A nanobody against a halobacterial cupin, candidate by candidate

One glutamate stands out at this site: it sits in a helix, while the rest of the surface is strands and loops. It belongs to a cupin domain-containing protein from Halobacteria, and the binder is a 117-residue nanobody. All structures and binding effects here are computed, and none is measured.

Target sequence: MSDEPNEAREPRESHTSRIVRPADDWTGESDDGSRWKRLAQLAGGDRLGCTLEELLPGHDPLPYHYHTANEEAMYVLDGRGTLRTPAGEAEVRAGDYVSFPVGEDGAHTVENASQTPLRYLAVSTMIEPDVVVYPDEETLCVNVGAAPGRPRGEFTLRKSFSMRDGSDV

Starting nanobody: QVQLQESGGGLVQPGGSLRLSCAASGFVDEIFFMRWYRQAPGEEREFVAFILVEDDYTNYADSVKGRFTISRDNGKNTLYLQMNSLKPEDTAVYFCVAYGFDGHSSWGQGTQVTVSS

Backbone model:
């Protein structure tokens, strides 16, 4: 027989919700004027994380860390950075791509020790559950219902632990 | 995102005590861990103390261990640094810093601590 009419058709999603433009507002800004725009979150992405980072000279770097479930990468758009990994320090420049695999070998942080702004894309998978390990702080965070760059929302579990024996504290 | 305001600095004699406060406002539920740093003139910033917000795990620089205590008042979103047995070497601007789960930090403006006879 004939198909039932669909009076509950959803309106077409706004095309602007899938596009983030240079003039769109930044997601956050630090006191020194360094700033970030969570591109994937703003464009409705839910499996691929992407944040535009703009770090001014001397900006306090994001903590040295690795993931147990999520691969990360960075792509440098402009400027220079000093990258710390388990292999040591290396300079990264515009056009460079760096892979951060799952596990300890993917531990990283980037510093802008130069005299000009550093701009890069921070890219990640958004797989859960995930554990983020912070070797310098001897701390880890378990995430379920949360991933790098995921919008604020209800979390099933986000729990942090020290990695040290409690008898030593 | 998160705003921090330090207070409680001042002039104190060697052997004295001060308690620094750091009031947090804004998106305080996003705070993963917090630190105190200090910076003396002409020197690089020095780590002082760390606290993991969710389970109150703490850590200290060797130079302050046993003399300084980091703590929080969850009801007021306030971080403290109790500084005892102060020495001239502790003279610096002290900064409160909050690190979000996304890794970005927010810094206070600093409060001056001066230890001199």
């Amino acid at each position: 027989m004939s198909d039932e009419p669909n009076e509950a058709r959803e309106p077409r999603e706004s095309h602007t919700s899938r596009i983030v433009r240079p003039a769109d507002d930044w997601t956050g800004e630090s006191d020194d004027g360094s700033r970030w725009k969570r591109l994937a979150q703003l464009a409705g992405g839910d499996r691929l994380g992407c944040t535009l980072e703009e770090l001014l000279p001397g900006h306090d770097p994001l903590p040295y860390h690795y993931h147990t479930a999520n691969e990360e990468a960075m792509y440098v758009l402009d400027g220079r950075g000093t990258l710390r990994t388990p292999a040591g320090e290396a300079e990264v420049r515009a056009g460079d791509y760096v892979s951060f695999p799952v596990g300890e070998d993917g531990a990283h942080t980037v510093e802008n020790a130069s005299q000009t702004p550093l701009r890069y894309l921070a890219v990640s998978t958004m797989i859960e559950p995930d554990v983020v390990v912070y070797p310098d702080e001897e701390t880890l965070c378990v995430n379920v219902g949360a991933a790098p760059g995921r919008p604020r929302g209800e979390f099933t579990l986000r729990k942090s632990f020290s990695m040290r024996d409690g008898s030593d504290v | 995102q998160v705003q921090l305001q330090e207070s409680g600095g001042g002039l104190v004699q060697p052997g004295g005590s001060l308690r620094l406060s750091c009031a947090a406002s804004g998106f305080v539920d996003e705070i993963f861990f917090m630190r105190w740093y200090r910076q003396a003139p002409g020197e690089e910033r020095e780590f002082v103390a760390f606290i993991l917000v969710e389970d109150d795990y703490t850590n200290y620089a060797d130079s302050v261990k046993g003399r300084f205590t980091i703590s929080r008042d969850n009801g007021k979103n306030t971080l403290y640094l109790q500084m005892n047995s102060l020495k001239p070497e502790d003279t610096a601007v002290y900064f409160c810093v909050a690190y979000g789960f996304d890794g970005h930090s927010s810094w206070g403006q600093g409060t001056q601590v001066t230890v001199s006879s």

Numbering runs sequentially along each chain rather than following an antibody scheme. Mutations are always in the binder, and the contact partners named are always in the target.

1. In terms of predicted binding, E54D with F101Y is neither a gain nor a loss relative to the starting design. In CDR2, Asp54 keeps the glutamate's hydrogen bond to the backbone of target Ser160 and also engages its side chain. In CDR3, Tyr101 rests against Cys141 and Arg158 just as phenylalanine does. The starting design remains the running best.

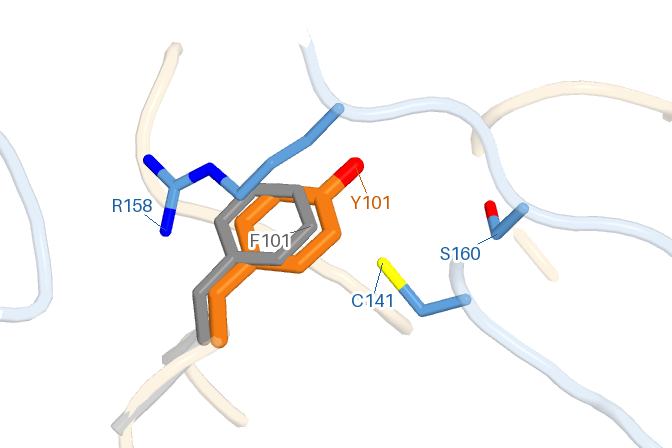
F101Y beside target Cys141, Arg158 and Ser160, with the old side chain gray, the new one orange and target residues blue. In every panel, a dashed line is a polar contact in that particular model; some don't hold up in repeat predictions, and the text doesn't count them.

2. With F32L, Y57R and F101Y, predicted binding improves on the running best. In CDR2, Tyr57 contacts target Ser162 and Arg164, whereas Arg57 hydrogen-bonds to Thr139, Ser162 and the backbone of Glu137 and Glu138. A long, positive hydrogen-bond donor plausibly suits this acidic stretch. In CDR1, Leu32 keeps Tyr134 but gives up Cys141 and Ser160, while Tyr101 keeps its partners. All three mutations carry forward, with none isolated as the cause.

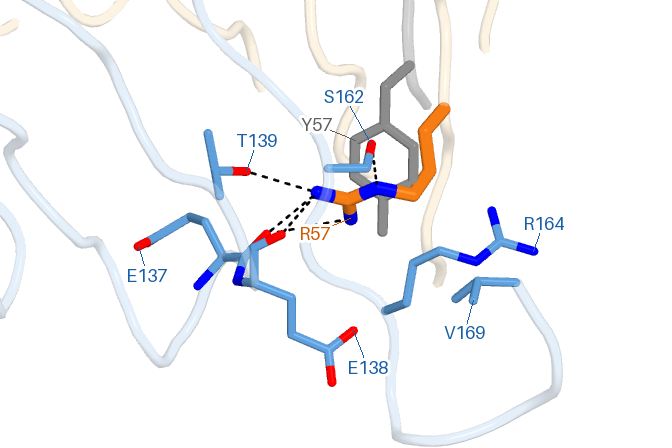
Y57R near target Glu137, Glu138, Thr139, Ser162 and Arg164.

3. Introduced into this binder, R35H, R57S, Y99R and H104Q are a major predicted setback. His35 in CDR1 loses the salt bridge to target Glu137, and Ser57 only grazes Ser162. In CDR3, Arg99 swaps a hydrogen bond to Asp60 for a salt bridge, and Gln104 keeps Trp36 but loses Leu62. The binder shifts position, possibly because both arginines around Glu137 are gone.

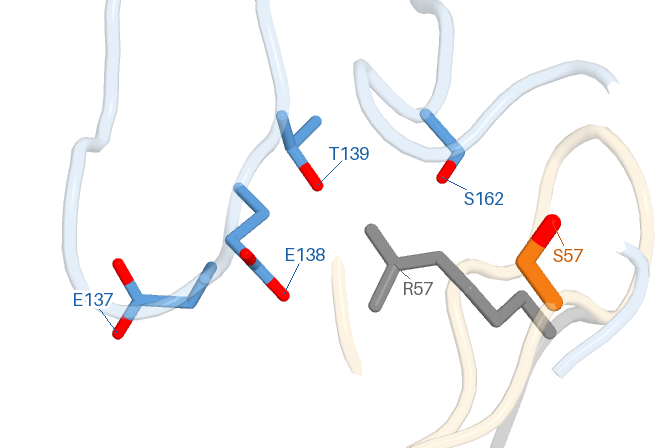
R57S near target Glu137, Glu138, Thr139 and Ser162.

4. Once R35H, E54W and H104F are made, the binder is expected to grip far more loosely than the running best. No reliable complex emerges, so the new contacts are unknown. The replaced side chains supply salt bridges to target Glu137 (from position 35) and Lys159 (from 54), plus packing against Trp36 and Leu62 (from 104).

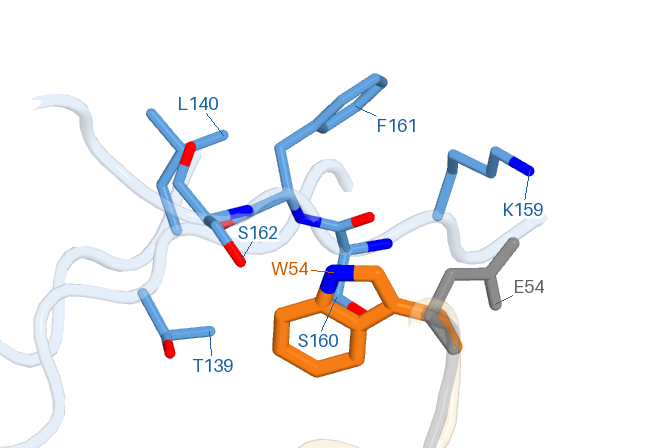
E54W, laid onto the earlier design's pose, near target Lys159, Ser160, Phe161 and Ser162.

5. Owing to D102E and S106D, both in CDR3, the modelled complex strengthens. Glu102 trades the salt bridge with target Arg38 for packing against Pro151, and position 106 has no stable partner before or after. Elsewhere, the binder's Leu32 picks up Cys141 while its Arg57 loses a hydrogen bond to Thr139. These contacts don't readily explain the gain. Both mutations join the running best.

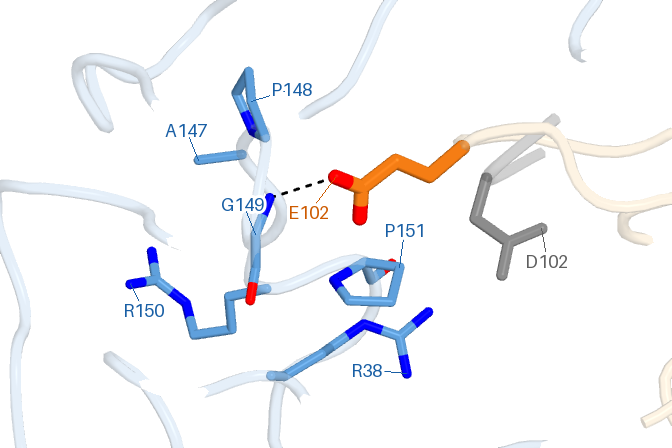
D102E near target Arg38 and the loop from Ala147 to Pro151.

6. Introduce F33A, R35N, H104Q and S105R and what you get is a steep decline in predicted binding, with no dependable placement of the binder. In the running best, Phe33 of CDR1 lies against target Pro63 and Glu137, and Arg35 pairs with Glu137. His104 hydrogen-bonds to Glu53 and His59, and Ser105 to Asp60. Disturbing both patches together is probably too much.

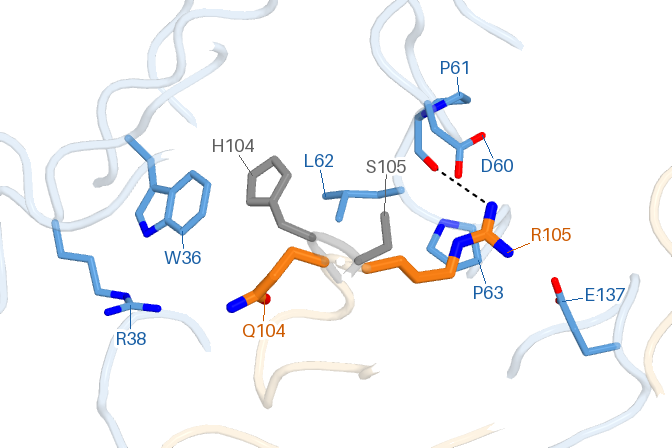
H104Q and S105R near target Trp36, Asp60, Leu62 and Pro63.

7. In terms of predicted binding, F33Q with Y99E is a long step backward, and the binder's position is uncertain. The mutations remove both aromatic rings that cover target Pro63. Glutamate at 99 would also put a negative charge where tyrosine hydrogen-bonds to Asp60, which may add repulsion to the lost packing.

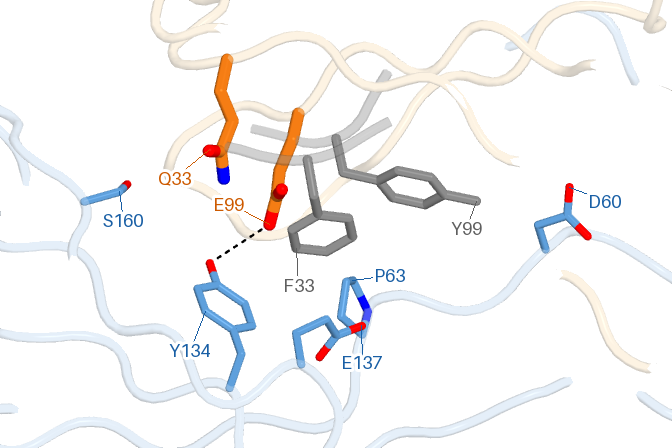
Y99E and F33Q near target Asp60, Pro63, Tyr134 and Glu137.

8. With F33L, L52I and G103R, predicted binding deteriorates sharply. Leu33 keeps target Glu137 but no longer reaches Pro63. In CDR2, the branched Ile52 leaves Thr139 and Ser162 for Glu137. In CDR3, Gly103 only brushes Leu62 and Pro63, and arginine does little more, skimming Leu62, Pro151 and the like-charged Arg152. Packing appears to be lost with little in return.

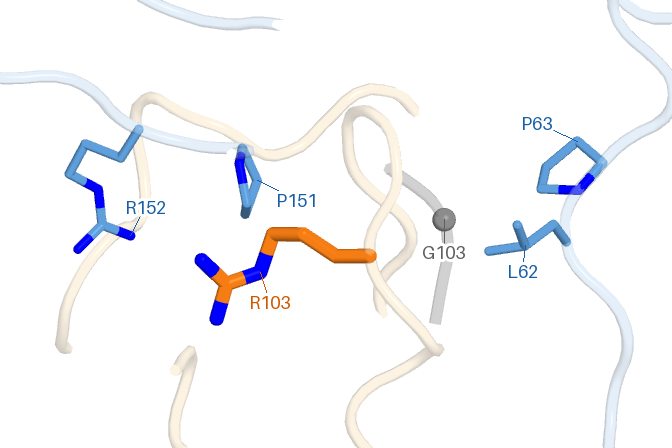
G103R near target Leu62, Pro63, Pro151 and Arg152.

9. Introduced into this binder, F33Y, G100M and G103H are a large setback for computed binding. Tyr33 keeps target Pro63 and Glu137 and even adds a hydrogen bond to the latter. Gly100 lightly touches Tyr134, whereas Met100 finds no lasting partner, and His103 only brushes Trp36, Arg38 and Leu62. The contacts hardly account for the drop, though replacing both glycines may strain CDR3.

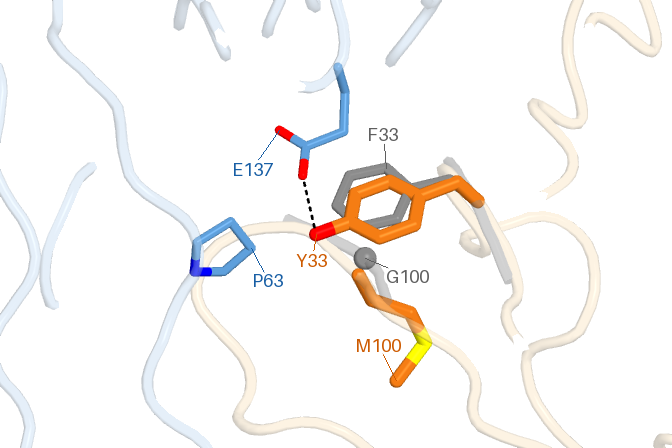
F33Y and G100M near target Pro63 and Glu137.

10. Once L32I, E54D, E102D and G103I are made, the binder is expected to grip more tightly than the running best. Ile32 keeps target Tyr134 and Cys141, and Asp54 moves from around Ser160, Phe161 and Ser162 to pack on Lys159 and hydrogen-bond to the Ser160 backbone. Asp102 restores the Arg38 salt bridge and engages Pro148 and the Gly149 backbone, despite lying near Glu72. Ile103 takes over Pro151 from Glu102, so CDR3 now has both a charge pair and a nonpolar contact here, a plausible source of the gain. All four carry forward.

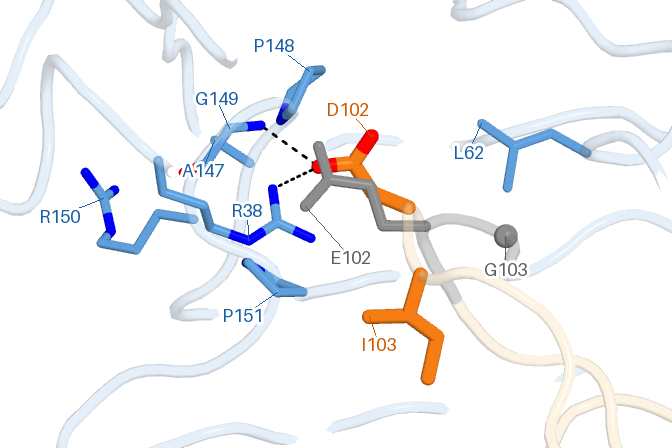
E102D and G103I near target Arg38, Pro148, Gly149 and Pro151.

11. Owing to D54G and Y101D, the modelled complex weakens greatly. By now Tyr101 nestles among target His67, Val132, Asn143, Ala146, Ala147, Pro151 and Arg158, and hydrogen-bonds to Asp130. Aspartate makes only glancing contacts, and is probably too small and too charged for that pocket. Gly54 loses Lys159 and the hydrogen bond to Ser160.

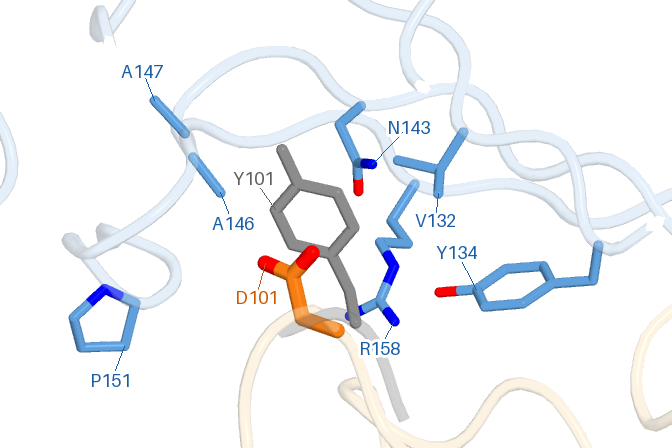
Y101D near target Val132, Asn143, Ala146, Ala147, Pro151 and Arg158.

12. Introduce L52F and H104W and what you get is a large decline in predicted binding. Phe52 keeps target Thr139 but exchanges Phe161 and Ser162 for Ser160. Trp104 retains only Trp36, losing Leu62 and the hydrogen bonds to Glu53 and His59. Histidine's compact, polar ring seems to fit where the bulkier indole does not.

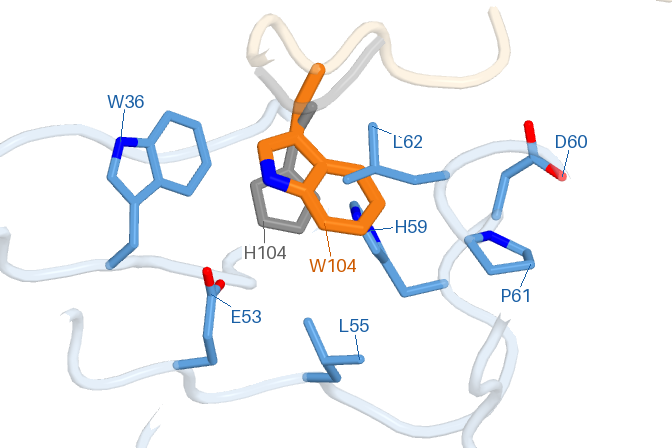
H104W near target Trp36, Glu53, His59 and Leu62.

13. In terms of predicted binding, I32Y, F33L, V97I and Y101F are a big step backward, with no trustworthy pose to inspect. Phe101 lacks the hydroxyl that bonds to target Asp130, Leu33 removes the ring against Pro63, and Tyr32 adds bulk beside Tyr134 and Cys141. Val97 in CDR3 only grazes Asp60 to begin with. The blame can't be divided among them.

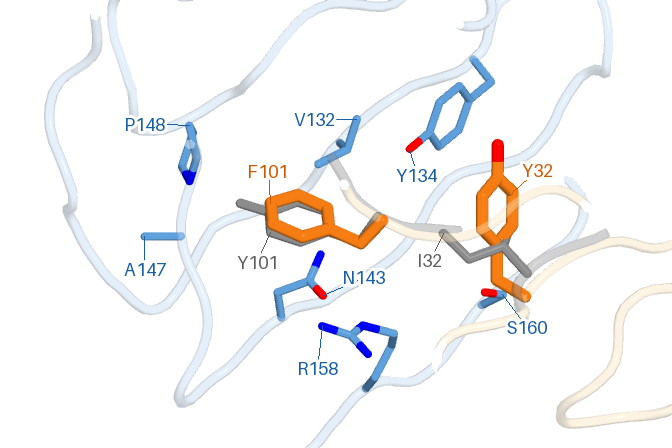
Y101F and I32Y near target Val132, Tyr134, Asn143 and Arg158.

14. With F50K and R57H, predicted binding deteriorates severely. In CDR2, Lys50 replaces phenylalanine's packing on target Glu137 with a salt bridge and a backbone hydrogen bond. His57, however, merely rests on Ser162, without arginine's hydrogen bonds to it or to Glu137, Glu138 and Thr139. The new charge pair apparently can't offset the losses.

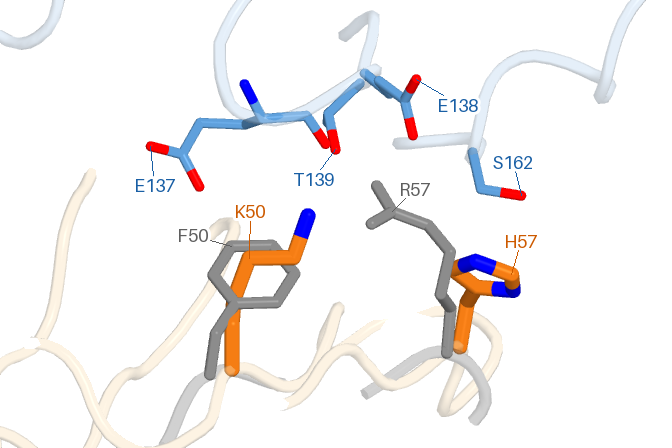
R57H and F50K near target Glu137, Glu138, Thr139 and Ser162.

15. Introduced into this binder, F27L, E30D, D54E and S105N are a serious predicted setback. In CDR1, Leu27 nearly lets go of target Arg152, while Asp30 keeps the salt bridge to it and adds Arg158. Glu54 gains a salt bridge to Lys159 but loses the Ser160 hydrogen bond, and Asn105 trades Asp60 for a backbone bond to His59. The binder's Tyr101 also loses Asp130. Again, extra salt bridges seem not to repay lost packing and hydrogen bonds.

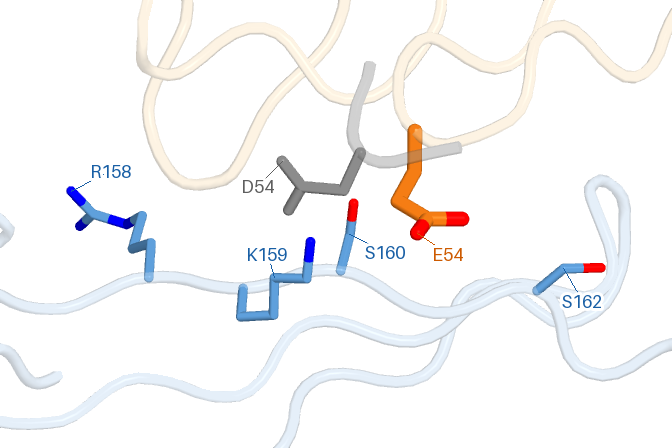
D54E near target Arg158, Lys159, Ser160 and Ser162.

16. Once D54W and Y99R are made, the binder is expected to grip far more loosely than the running best, and no convincing complex forms. Tryptophan may be too bulky where Asp54 meets target Lys159 and Ser160. Arginine removes the tyrosine that lies on Pro63 and hydrogen-bonds to Asp60. Each also appears in an earlier, much poorer candidate, though never alone.

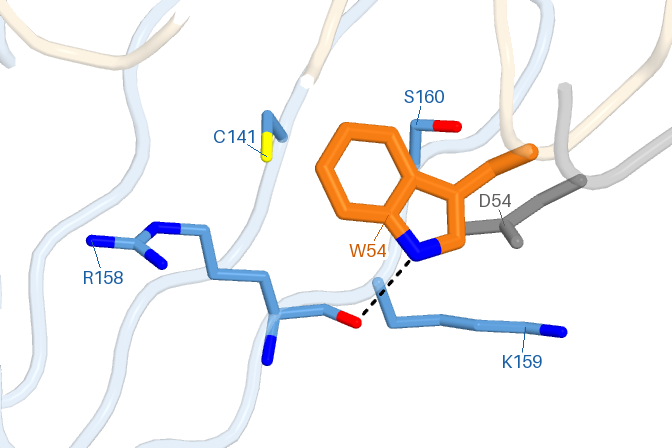
D54W near target Arg158, Lys159 and Ser160.

17. Owing to F50L, D55E and D102T, the modelled complex weakens markedly. Leu50 still packs on target Glu137, and Glu55 in CDR2 moves its hydrogen bond from Ser162's side chain to its backbone and touches Phe161. Thr102 gives up Arg38, Pro148 and Gly149 for Pro151, which the binder's Ile103 then loses. That rearrangement is a likely cost, though candidate 5 gains without the Arg38 salt bridge.

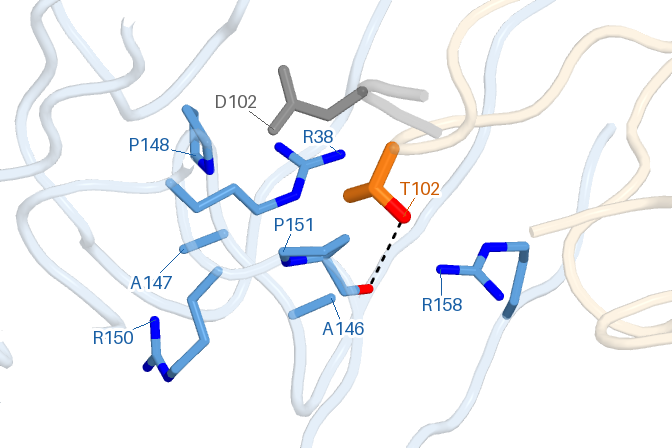
D102T near target Arg38, Pro148 and Pro151.

The best design overall is candidate 10, with a confidently modelled interface and far better predicted binding than the start. It carries F32I, E54D, Y57R, F101Y, G103I and S106D, with position 102 back at aspartate.

Final nanobody: QVQLQESGGGLVQPGGSLRLSCAASGFVDEIIFMRWYRQAPGEEREFVAFILVDDDRTNYADSVKGRFTISRDNGKNTLYLQMNSLKPEDTAVYFCVAYGYDIHSDWGQGTQVTVSS

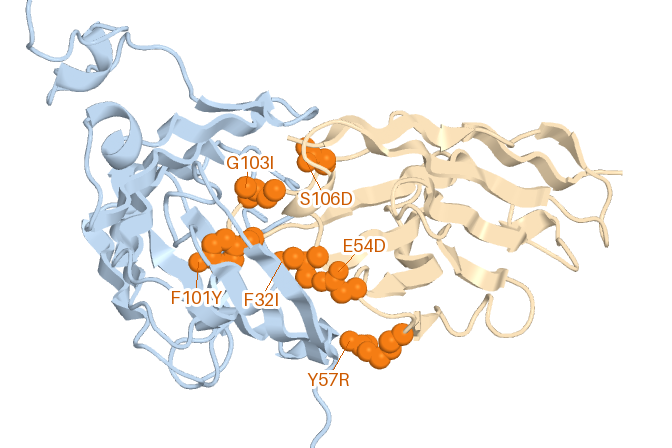
The whole final complex, with the target pale blue, the binder pale orange and side chains that differ from the start as orange spheres.

So what does this target want? Every candidate combines mutations, so these preferences are inferences. Around target Glu137, the predictions favor arginines at binder positions 35 and 57, with phenylalanines at 33 and 50 for packing. Along the target strand from Lys159 to Ser162, they favor Leu52 and acidic side chains at 54 and 55. In CDR1, an aliphatic residue at 32 suits target Tyr134 and Cys141, while Phe27 and Glu30 hold target Arg152.

In CDR3, the predictions favor Tyr99 and Ser105 facing target Asp60, Tyr101 in the pocket by Asp130, and His104 between Trp36, Glu53 and His59. An acid at 102 also does well, best of all as aspartate on target Arg38 with Ile103 on Pro151. They disfavor tryptophan at 54 or 104, charges in place of the tyrosines at 99 and 101, replacing Phe33 or Arg35, and trading well-fitted packing and hydrogen bonds for an extra salt bridge.